# A nanobody against an Imm35-domain protein: side chains at a helix and strand surface

## The target and its site

The target is an Immunity protein 35 domain-containing protein from Pseudomonas; immunity proteins generally protect bacteria against toxins. The sequence used here may be one domain of it.

Target sequence: MISFEESLDMVINHLSKSPMPLVITYSEGFPDGWLFCFNSKQYVETGDFSFQLVGNGPIFVDKDTGELHFFGTALPPKEYVEEYSLRKRDKK

The site combines three elements. An N-terminal helix presents F4, E5, L8, D9 and I12, a strand runs through V23, I24, T25, Y26 and S27, and K41, V44 and E45 lie on a second helix. It is thus a greasy surface edged with acidic groups.

The binder is a nanobody, numbered sequentially along its chain.

Starting binder sequence: EVQLVESGGGLVQPGGSLRLSCAASGRHFDVYSMGWFRQAPGKGRELVASIRAYSGRTYYPDSVEGRFTISRDNAKRMVYLQMNSLRAEDTAVYYCAAEINGYSLSGPRYWGQGTQVTVSS

Co-folded model of the target and the binder:
């Protein structure tokens, strides 16, 4: 089982691969892991809508497996996490 | 793990000033929004200043607006609270706190141990 700081480190590393600088804007804990939202650094720093990302779904880190999961933007993030957790239990 | 250590508290006369410091350890200080909370005896913790990661946008409740100023130094991993025109009702233990949330209803992830500020003539 991995820690929040390990999950944060993994997400920051993943985001650093983007040619556009990206920053985490929100995180939340759940029973099975942690959710991270992000946007462009320039949008976050300046409020300039020309740098605001759309379609940038949240990243979920499973605390048991350490795997990153990339959710969509069609539902509230908590609903994607619920779906993930239900599927995880069904596989057991 | 992030650790937060406050300093700079003490006894001061009404109308006086104090500057609190918060030293942070751990990785990725720059991703955390930082805040100062205070707790008077028998009361809950209340937010008195916050500063956003990246944008540096600040927030103050009406009770301290114009008297308190939060700032941060990412290179030194420090957060500061300049408190001016202190009043007896500012007497409390002051806590440094860190969070990633843009707006957090669950409260900060990390807390310091607190530093006492006493405003008394």
């Amino acid at each position: 089982m991995i820690s929040f700081e390990e999950s944060l480190d993994m997400v920051i590393n993943h985001l650093s691969k983007s040619p556009m600088p990206l920053v985490i804007t929100y995180s939340e804990g759940f029973p099975d892991g942690w959710l991270f939202c992000f946007n462009s650094k320039q949008y976050v720093e300046t409020g300039d809508f020309s740098f605001q990302l759309v379609g940038n779904g949240p990243i979920f880190v499973d605390k048991d497996t350490g795997e990153l999961h990339f959710f969509g933007t069609a539902l509230p993030p908590k609903e994607y996490v619920e779906e993930y957790s239900l599927r995880k239990r069904d596989k057991k | 793990e992030v650790q937060l250590v406050e300093s700079g508290g003490g006894l001061v006369q009404p109308g006086g000033s104090l500057r609190l410091s918060c030293a942070a350890s751990g990785r990725h200080f720059d991703v955390y929004s930082m805040g100062w909370f205070r707790q008077a005896p028998g009361k809950g913790r209340e937010l008195v200043a916050s500063i956003r990661a990246y944008s540096g946008r600040t927030y103050y409740p009406d009770s301290v607006e114009g008297r308190f100023t939060i700032s941060r130094d990412n290179a030194k991993r420090m957060v500061y609270l300049q408190m001016n025109s202190l009043r007896a009702e500012d007497t409390a233990v002051y806590y440094c706190a860190a969070e990633i949330n843009g707006y957090s209803l669950s409260g900060p992830r990390y807390w310091g141990q607190g530093t006492q500020v006493t405003v008394s003539s």

In CDR1, the binder's R27 forms a salt bridge with target D9, H28 hydrogen-bonds to D9 and packs against L8 and I12, and Y32 hydrogen-bonds to E5 and packs on L8. In CDR2, Y54 covers target V23 and V44. In CDR3, I100 sits among target F4, L8, Y26 and S27, N101 reaches Y26 and the backbone of S27, R109 lies on F4, and Y110 hydrogen-bonds to E5.

All structures and effects described here are computed by a prediction model, not measured, and real binding may differ. Each design is compared with the parent, the best design up to that point.

## The strand face: CDR2 and CDR3

The first design carries two swaps, Y54I in CDR2 and I100L in CDR3, and its predicted affinity is far lower. The parent stays. Y54 covers target V23 and V44, while I100 fills the space between F4, L8, Y26 and S27. The model settles on no reliable pose for the variant. Isoleucine at 54 is smaller and lacks the aromatic ring, which may leave the valines less covered, but the two effects cannot be separated.

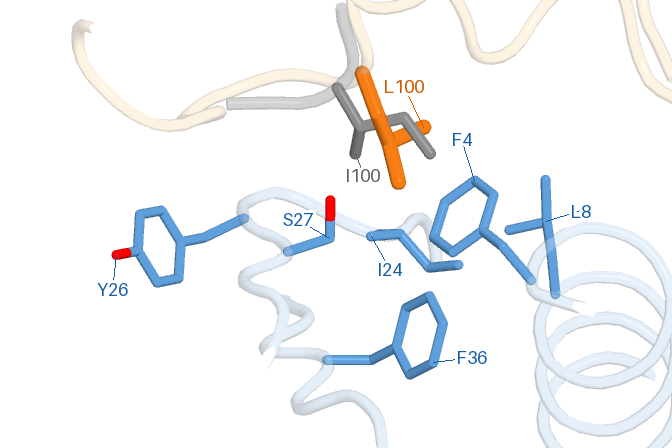
Close-up of I100L in the binder, with the old side chain gray, the new one orange and target residues F4, L8, I24, Y26, S27 and F36 blue. Dashes in these pictures mark polar contacts in a single prediction; the text follows the consensus of the predictions, so the two can differ.

Next come N101L and R109F, both in CDR3, a pair computed to be unfavorable, so the parent is kept. N101 packs on target Y26 and hydrogen-bonds to the backbone of S27; R109 rests on F4. Leucine cannot make that side-chain hydrogen bond, a likely part of the loss. The variant's own contacts are not predicted reliably.

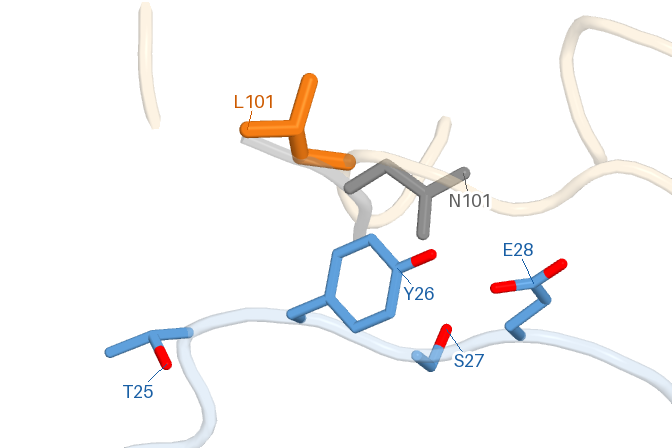
Close-up of N101L in the binder, with target residues T25, Y26, S27 and E28.

The third design combines Y32T, Y54W and Y110S, and is predicted to diminish binding strongly. The parent is unchanged. Two of the tyrosines, Y32 and Y110, hydrogen-bond to target E5, and Y54 packs on V23 and V44. Threonine and serine keep a hydroxyl but are much smaller, so they probably fall short of E5. No dependable pose emerges, and the share due to Y54W stays unknown.

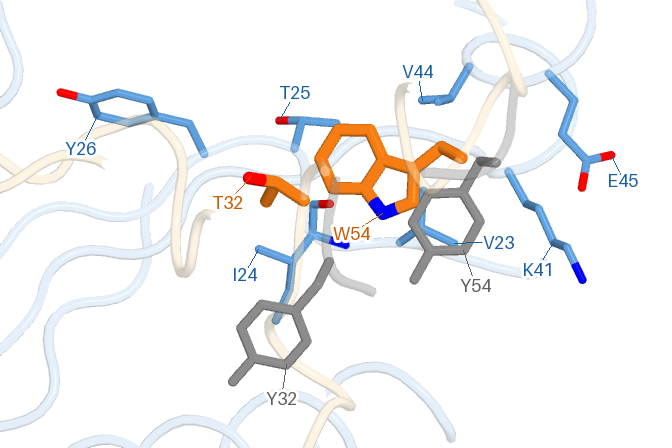
Close-up of Y54W and Y32T in the binder, the variant laid onto the earlier design's pose, with target residues V23, I24, T25, Y26, K41, V44 and E45.

## Loop positions beside the contact

R52E in CDR2 and G102S in CDR3 are swapped together, and predicted affinity is higher. Both are carried forward into a new parent. Neither position steadily touches the target before or after the change, so the contacts do not explain the gain, nor show which swap matters.

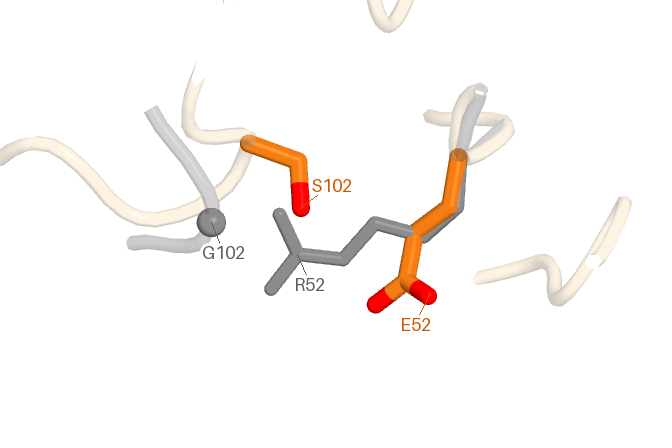
Close-up of G102S and R52E, the old binder laid onto the new pose; no target residue is close enough to be drawn.

Y103R, a single CDR3 swap, is computed to be favorable and joins the parent. Neither tyrosine nor arginine at 103 contacts the target. Nearby, however, the binder's N101 now packs on target T25 and hydrogen-bonds to its backbone. The benefit may therefore be indirect, through a small resettling of the loop.

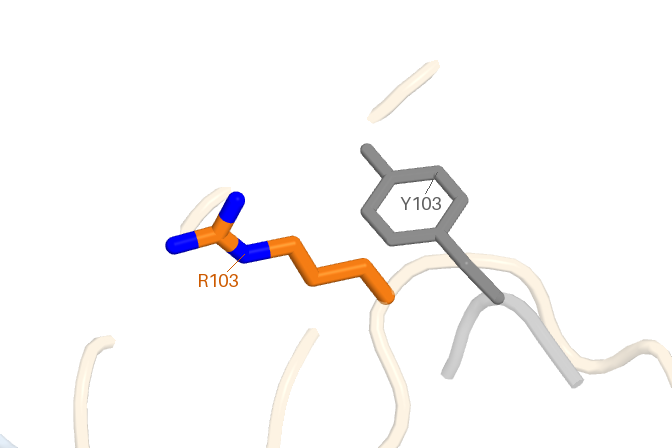
Close-up of Y103R, the old binder laid onto the new pose; no target residue is close enough to be drawn.

## The CDR2 edge and the N-terminal helix

S55N in CDR2 and E99Q at the start of CDR3 come together, and predicted affinity is lower; the parent remains. Residue 55 packs on target E45 as either serine or asparagine, and residue 99 touches nothing steadily. CDR3 does rearrange: the backbone of I100 pairs with that of S27, while N101 leaves T25 for Y26. The contacts give no clear reason for the decline.

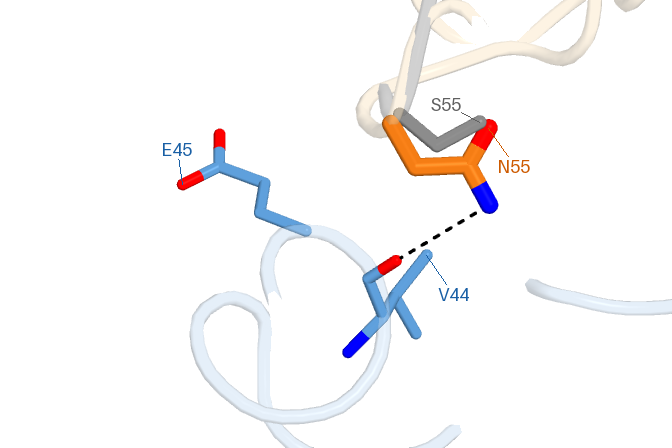
Close-up of S55N in the binder, with target residues V44 and E45.

The next design holds Y32R, S55P and R109L, and is predicted to diminish binding by a large margin, leaving the parent in place. Y32 normally hydrogen-bonds to target E5 and packs on L8, S55 lies against E45, and R109 covers F4. Arginine's charge could suit E5, but it lacks tyrosine's aromatic ring for L8, which may be costly. With three changes and no trustworthy pose, this remains tentative.

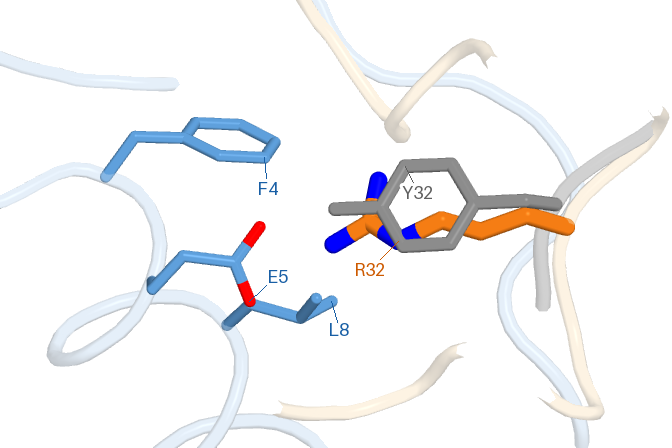
Close-up of Y32R in the binder, the variant laid onto the earlier design's pose, with target residues F4, E5 and L8.

H28R and Y54V form the following pair, which is computed to be highly unfavorable. The parent holds. R28 gains a salt bridge with target D9 and still packs on L8 and I12, and V54 touches V23, K41, V44 and E45. Yet the whole pose shifts, N101 loses its hydrogen bond to T25, and Y110 no longer packs on E5. The likeliest reading is that the new local contacts do not repay this disruption.

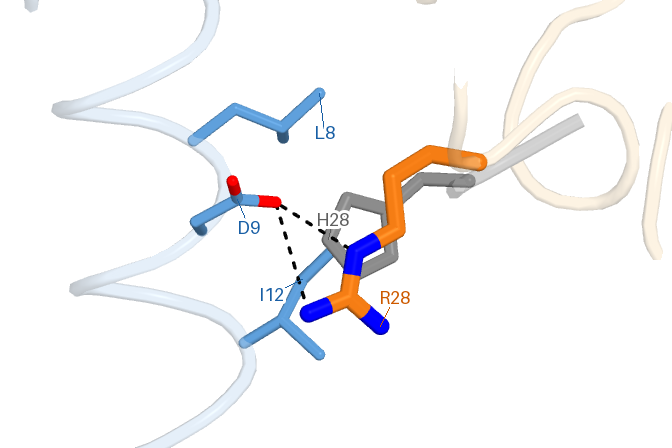
Close-up of H28R in the binder, with target residues L8, D9 and I12.

## CDR3 flank, CDR2 tip and CDR1

G107N, alone in CDR3, leaves predicted affinity about the same, and the parent is not replaced. Neither glycine nor asparagine at 107 steadily touches the target, which fits the neutral result.

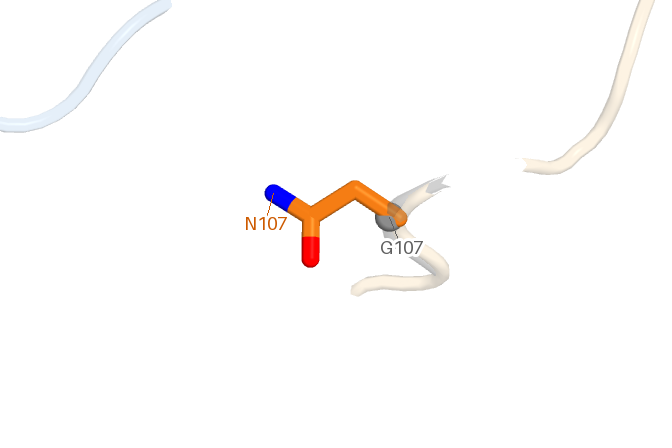
Close-up of G107N in the binder; no target residue is close enough to be drawn.

With Y54R, S55N and N101Q, predicted affinity is much lower, and the parent stays. R54 still packs on target V23 and V44 but brings its positive charge near K41, a probable source of repulsion. N55 only grazes V44 and E45. Q101 moves from T25 to Y26, its backbone pairing with S27, and Y110 loses its packing on E5. The three effects are not isolated.

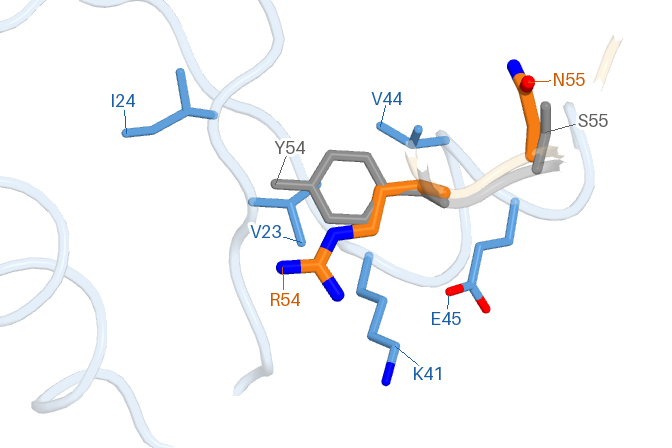
Close-up of Y54R and S55N in the binder, with target residues V23, I24, K41, V44 and E45.

Y32F in CDR1 and R109H in CDR3 are together predicted to diminish binding greatly, so neither is kept. F32 still packs on target L8, but without tyrosine's hydroxyl it loses the hydrogen bond to E5, a plausible cause. H109 remains on F4, and N101 gives up its hydrogen bond to T25.

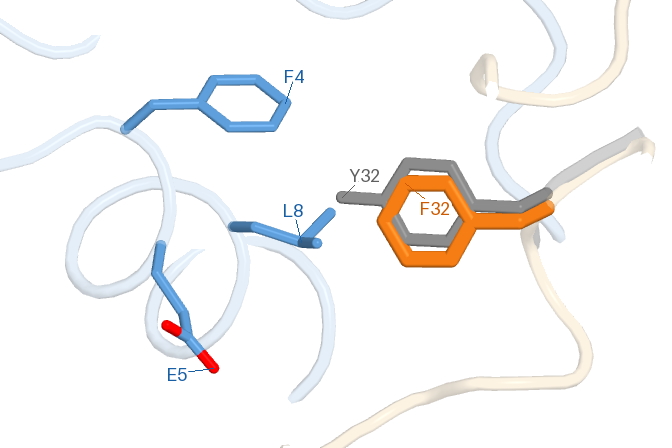
Close-up of Y32F in the binder, with target residues F4, E5 and L8.

S33T, a lone CDR1 swap, is computed to be unfavorable, and the parent keeps its serine. Residue 33 has no steady target contact in either form, so the interface offers no explanation.

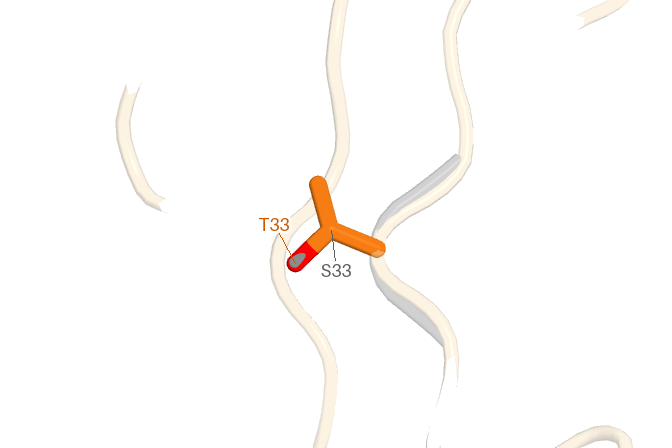
Close-up of S33T in the binder; no target residue is close enough to be drawn.

H28S, Y32N and N101M are introduced together, and predicted affinity falls steeply; the parent is retained. H28 packs on target L8, D9 and I12 and hydrogen-bonds to D9, Y32 serves E5 and L8, and N101 holds T25. Serine and asparagine are smaller than the aromatic residues they replace and probably cover the helix less well. The variant has no reliable pose to confirm this.

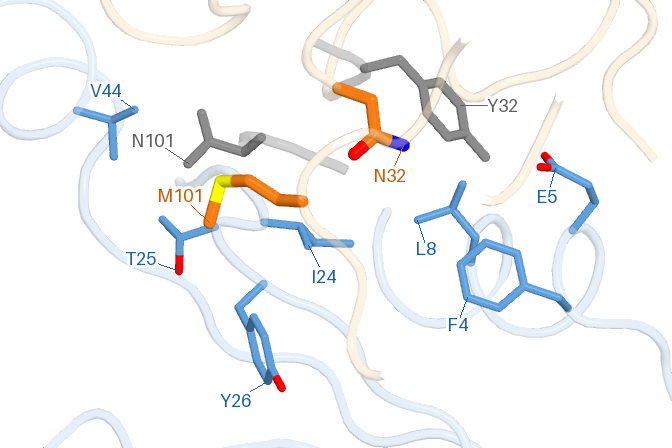
Close-up of N101M and Y32N in the binder, the variant laid onto the earlier design's pose, with target residues F4, E5, L8, I24, T25, Y26 and V44.

## The CDR3 core and its surroundings

S55R and I100N make up the next design, predicted to diminish binding severely. The parent survives. I100 packs on target F4, L8 and Y26, and a polar asparagine is likely a poor match for that greasy pocket. S55R sits where serine met E45, but its own effect is hidden, and the pose is unreliable.

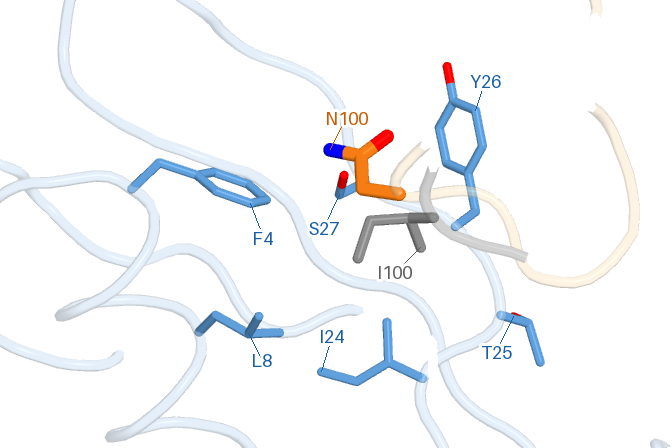
Close-up of I100N in the binder, the variant laid onto the earlier design's pose, with target residues F4, L8, I24, T25, Y26 and S27.

S33T, E99Q and G107N are now combined, and predicted affinity is higher. All three enter the new parent. Q99 just reaches target S27, while 33 and 107 remain out of contact. The backbones of I100 and S102 pair with those of S27 and T25, at the expense of N101's contacts with T25 and Y110's packing on E5. Removing the negative charge at 99 may ease the loop's approach, though S33T alone was unfavorable and G107N alone neutral, so the gain belongs to the combination.

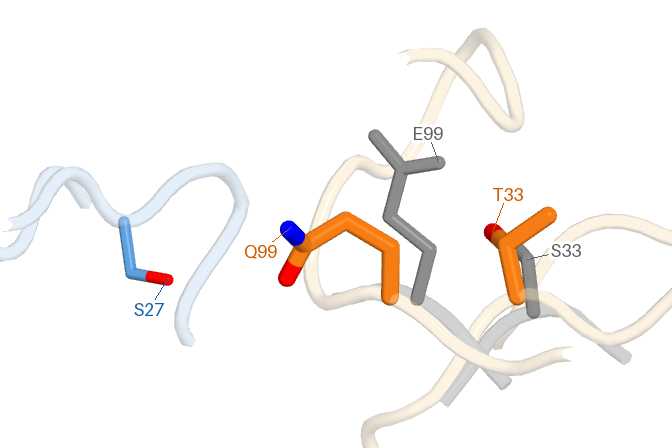
Close-up of E99Q and S33T in the binder, with target residue S27.

Y32W and Y54W are swapped as a pair, which is computed to be unfavorable; the parent is unchanged. W54 packs on target V23, K41 and V44 and hydrogen-bonds to the backbone of I24. W32, by contrast, only brushes F4 and L8 and loses the hydrogen bond to E5. That loss may outweigh the gains at 54.

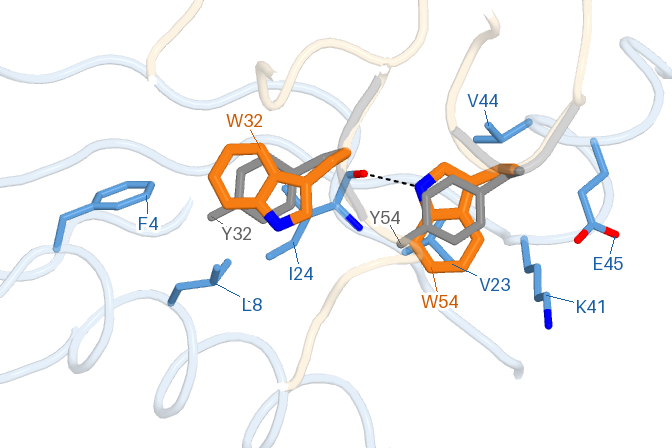
Close-up of Y54W and Y32W in the binder, with target residues F4, L8, V23, I24, K41, V44 and E45.

S104G and R109H, both in CDR3, leave predicted affinity essentially level, and the parent stands. H109 packs on target F4, as arginine does, and also on S27. Aromatic histidine seems able to stand in for arginine here, while residue 104 has no steady contact.

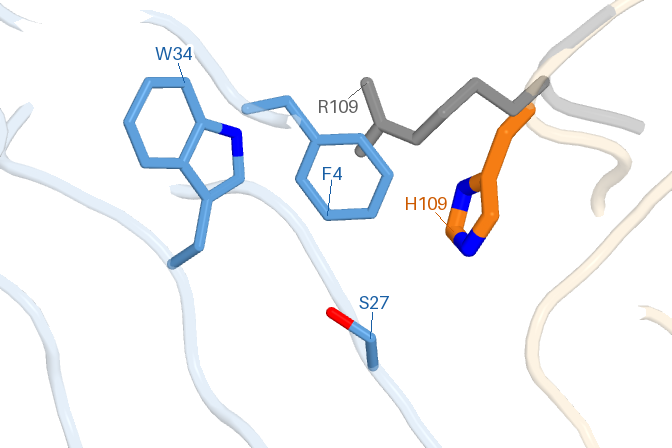
Close-up of R109H in the binder, with target residues F4, S27 and W34.

Y32M, I100Q and R109M arrive together, and predicted affinity is far lower, so the parent is kept. I100 packs on target F4, L8, I24, Y26 and S27; glutamine is polar and probably fits that surface poorly. Methionine at 32 cannot replace tyrosine's hydrogen bond to E5. No credible pose is available to divide the loss.

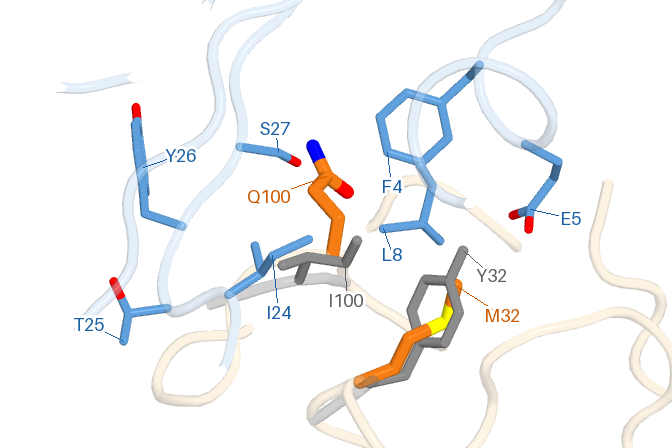
Close-up of I100Q and Y32M in the binder, the variant laid onto the earlier design's pose, with target residues F4, E5, L8, I24, T25, Y26 and S27.

## The final design and what the site asks for

The best design is the last parent, carrying S33T, R52E, E99Q, G102S, Y103R and G107N. Its predicted affinity is far higher than the starting binder's, with moderate confidence in the modelled interface.

Final binder sequence: EVQLVESGGGLVQPGGSLRLSCAASGRHFDVYTMGWFRQAPGKGRELVASIEAYSGRTYYPDSVEGRFTISRDNAKRMVYLQMNSLRAEDTAVYYCAAQINSRSLSNPRYWGQGTQVTVSS

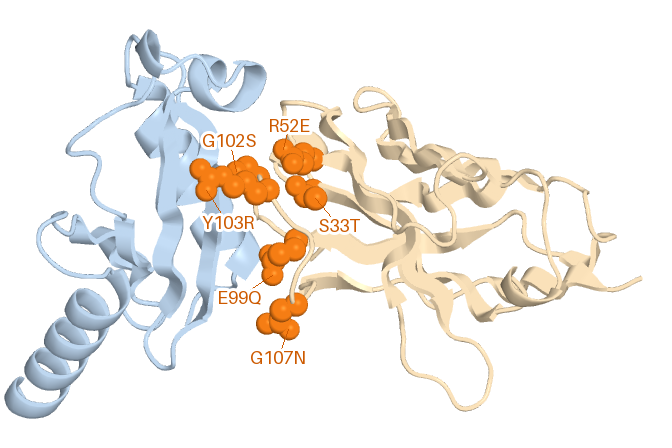
The whole final complex, with the target pale blue, the binder pale orange and the side chains that differ from the start shown as orange spheres.

The predictions favor a greasy center framed by polar contacts to the target's acidic residues. At 100, isoleucine suits target F4, L8, I24, Y26 and S27; designs with leucine, asparagine or glutamine there all fare much worse, though always alongside other swaps. At 32, tyrosine offers both a ring for L8 and a hydroxyl for E5, and none of six replacements appears in a favorable design. At 54, tyrosine over V23 and V44 is the safest choice: isoleucine, valine, arginine and tryptophan all occur in weaker designs, and a positive charge near K41 is best avoided.

R27 and H28 are worth keeping for D9, although R27 is never varied and H28 changes only in company. Y110 likewise serves E5, and its one replacement is not isolated. Small serine at 55 is the prudent choice beside E45. Residue 109 should cover F4; arginine does so, and histidine appears tolerated. At 101, asparagine is the cautious choice, but its contacts move between designs and are absent from the final interface.

Finally, positions outside the contact deserve attention. Y103R helps alone, while S33T is unfavorable alone yet part of a favorable combination, so such swaps are best judged in context.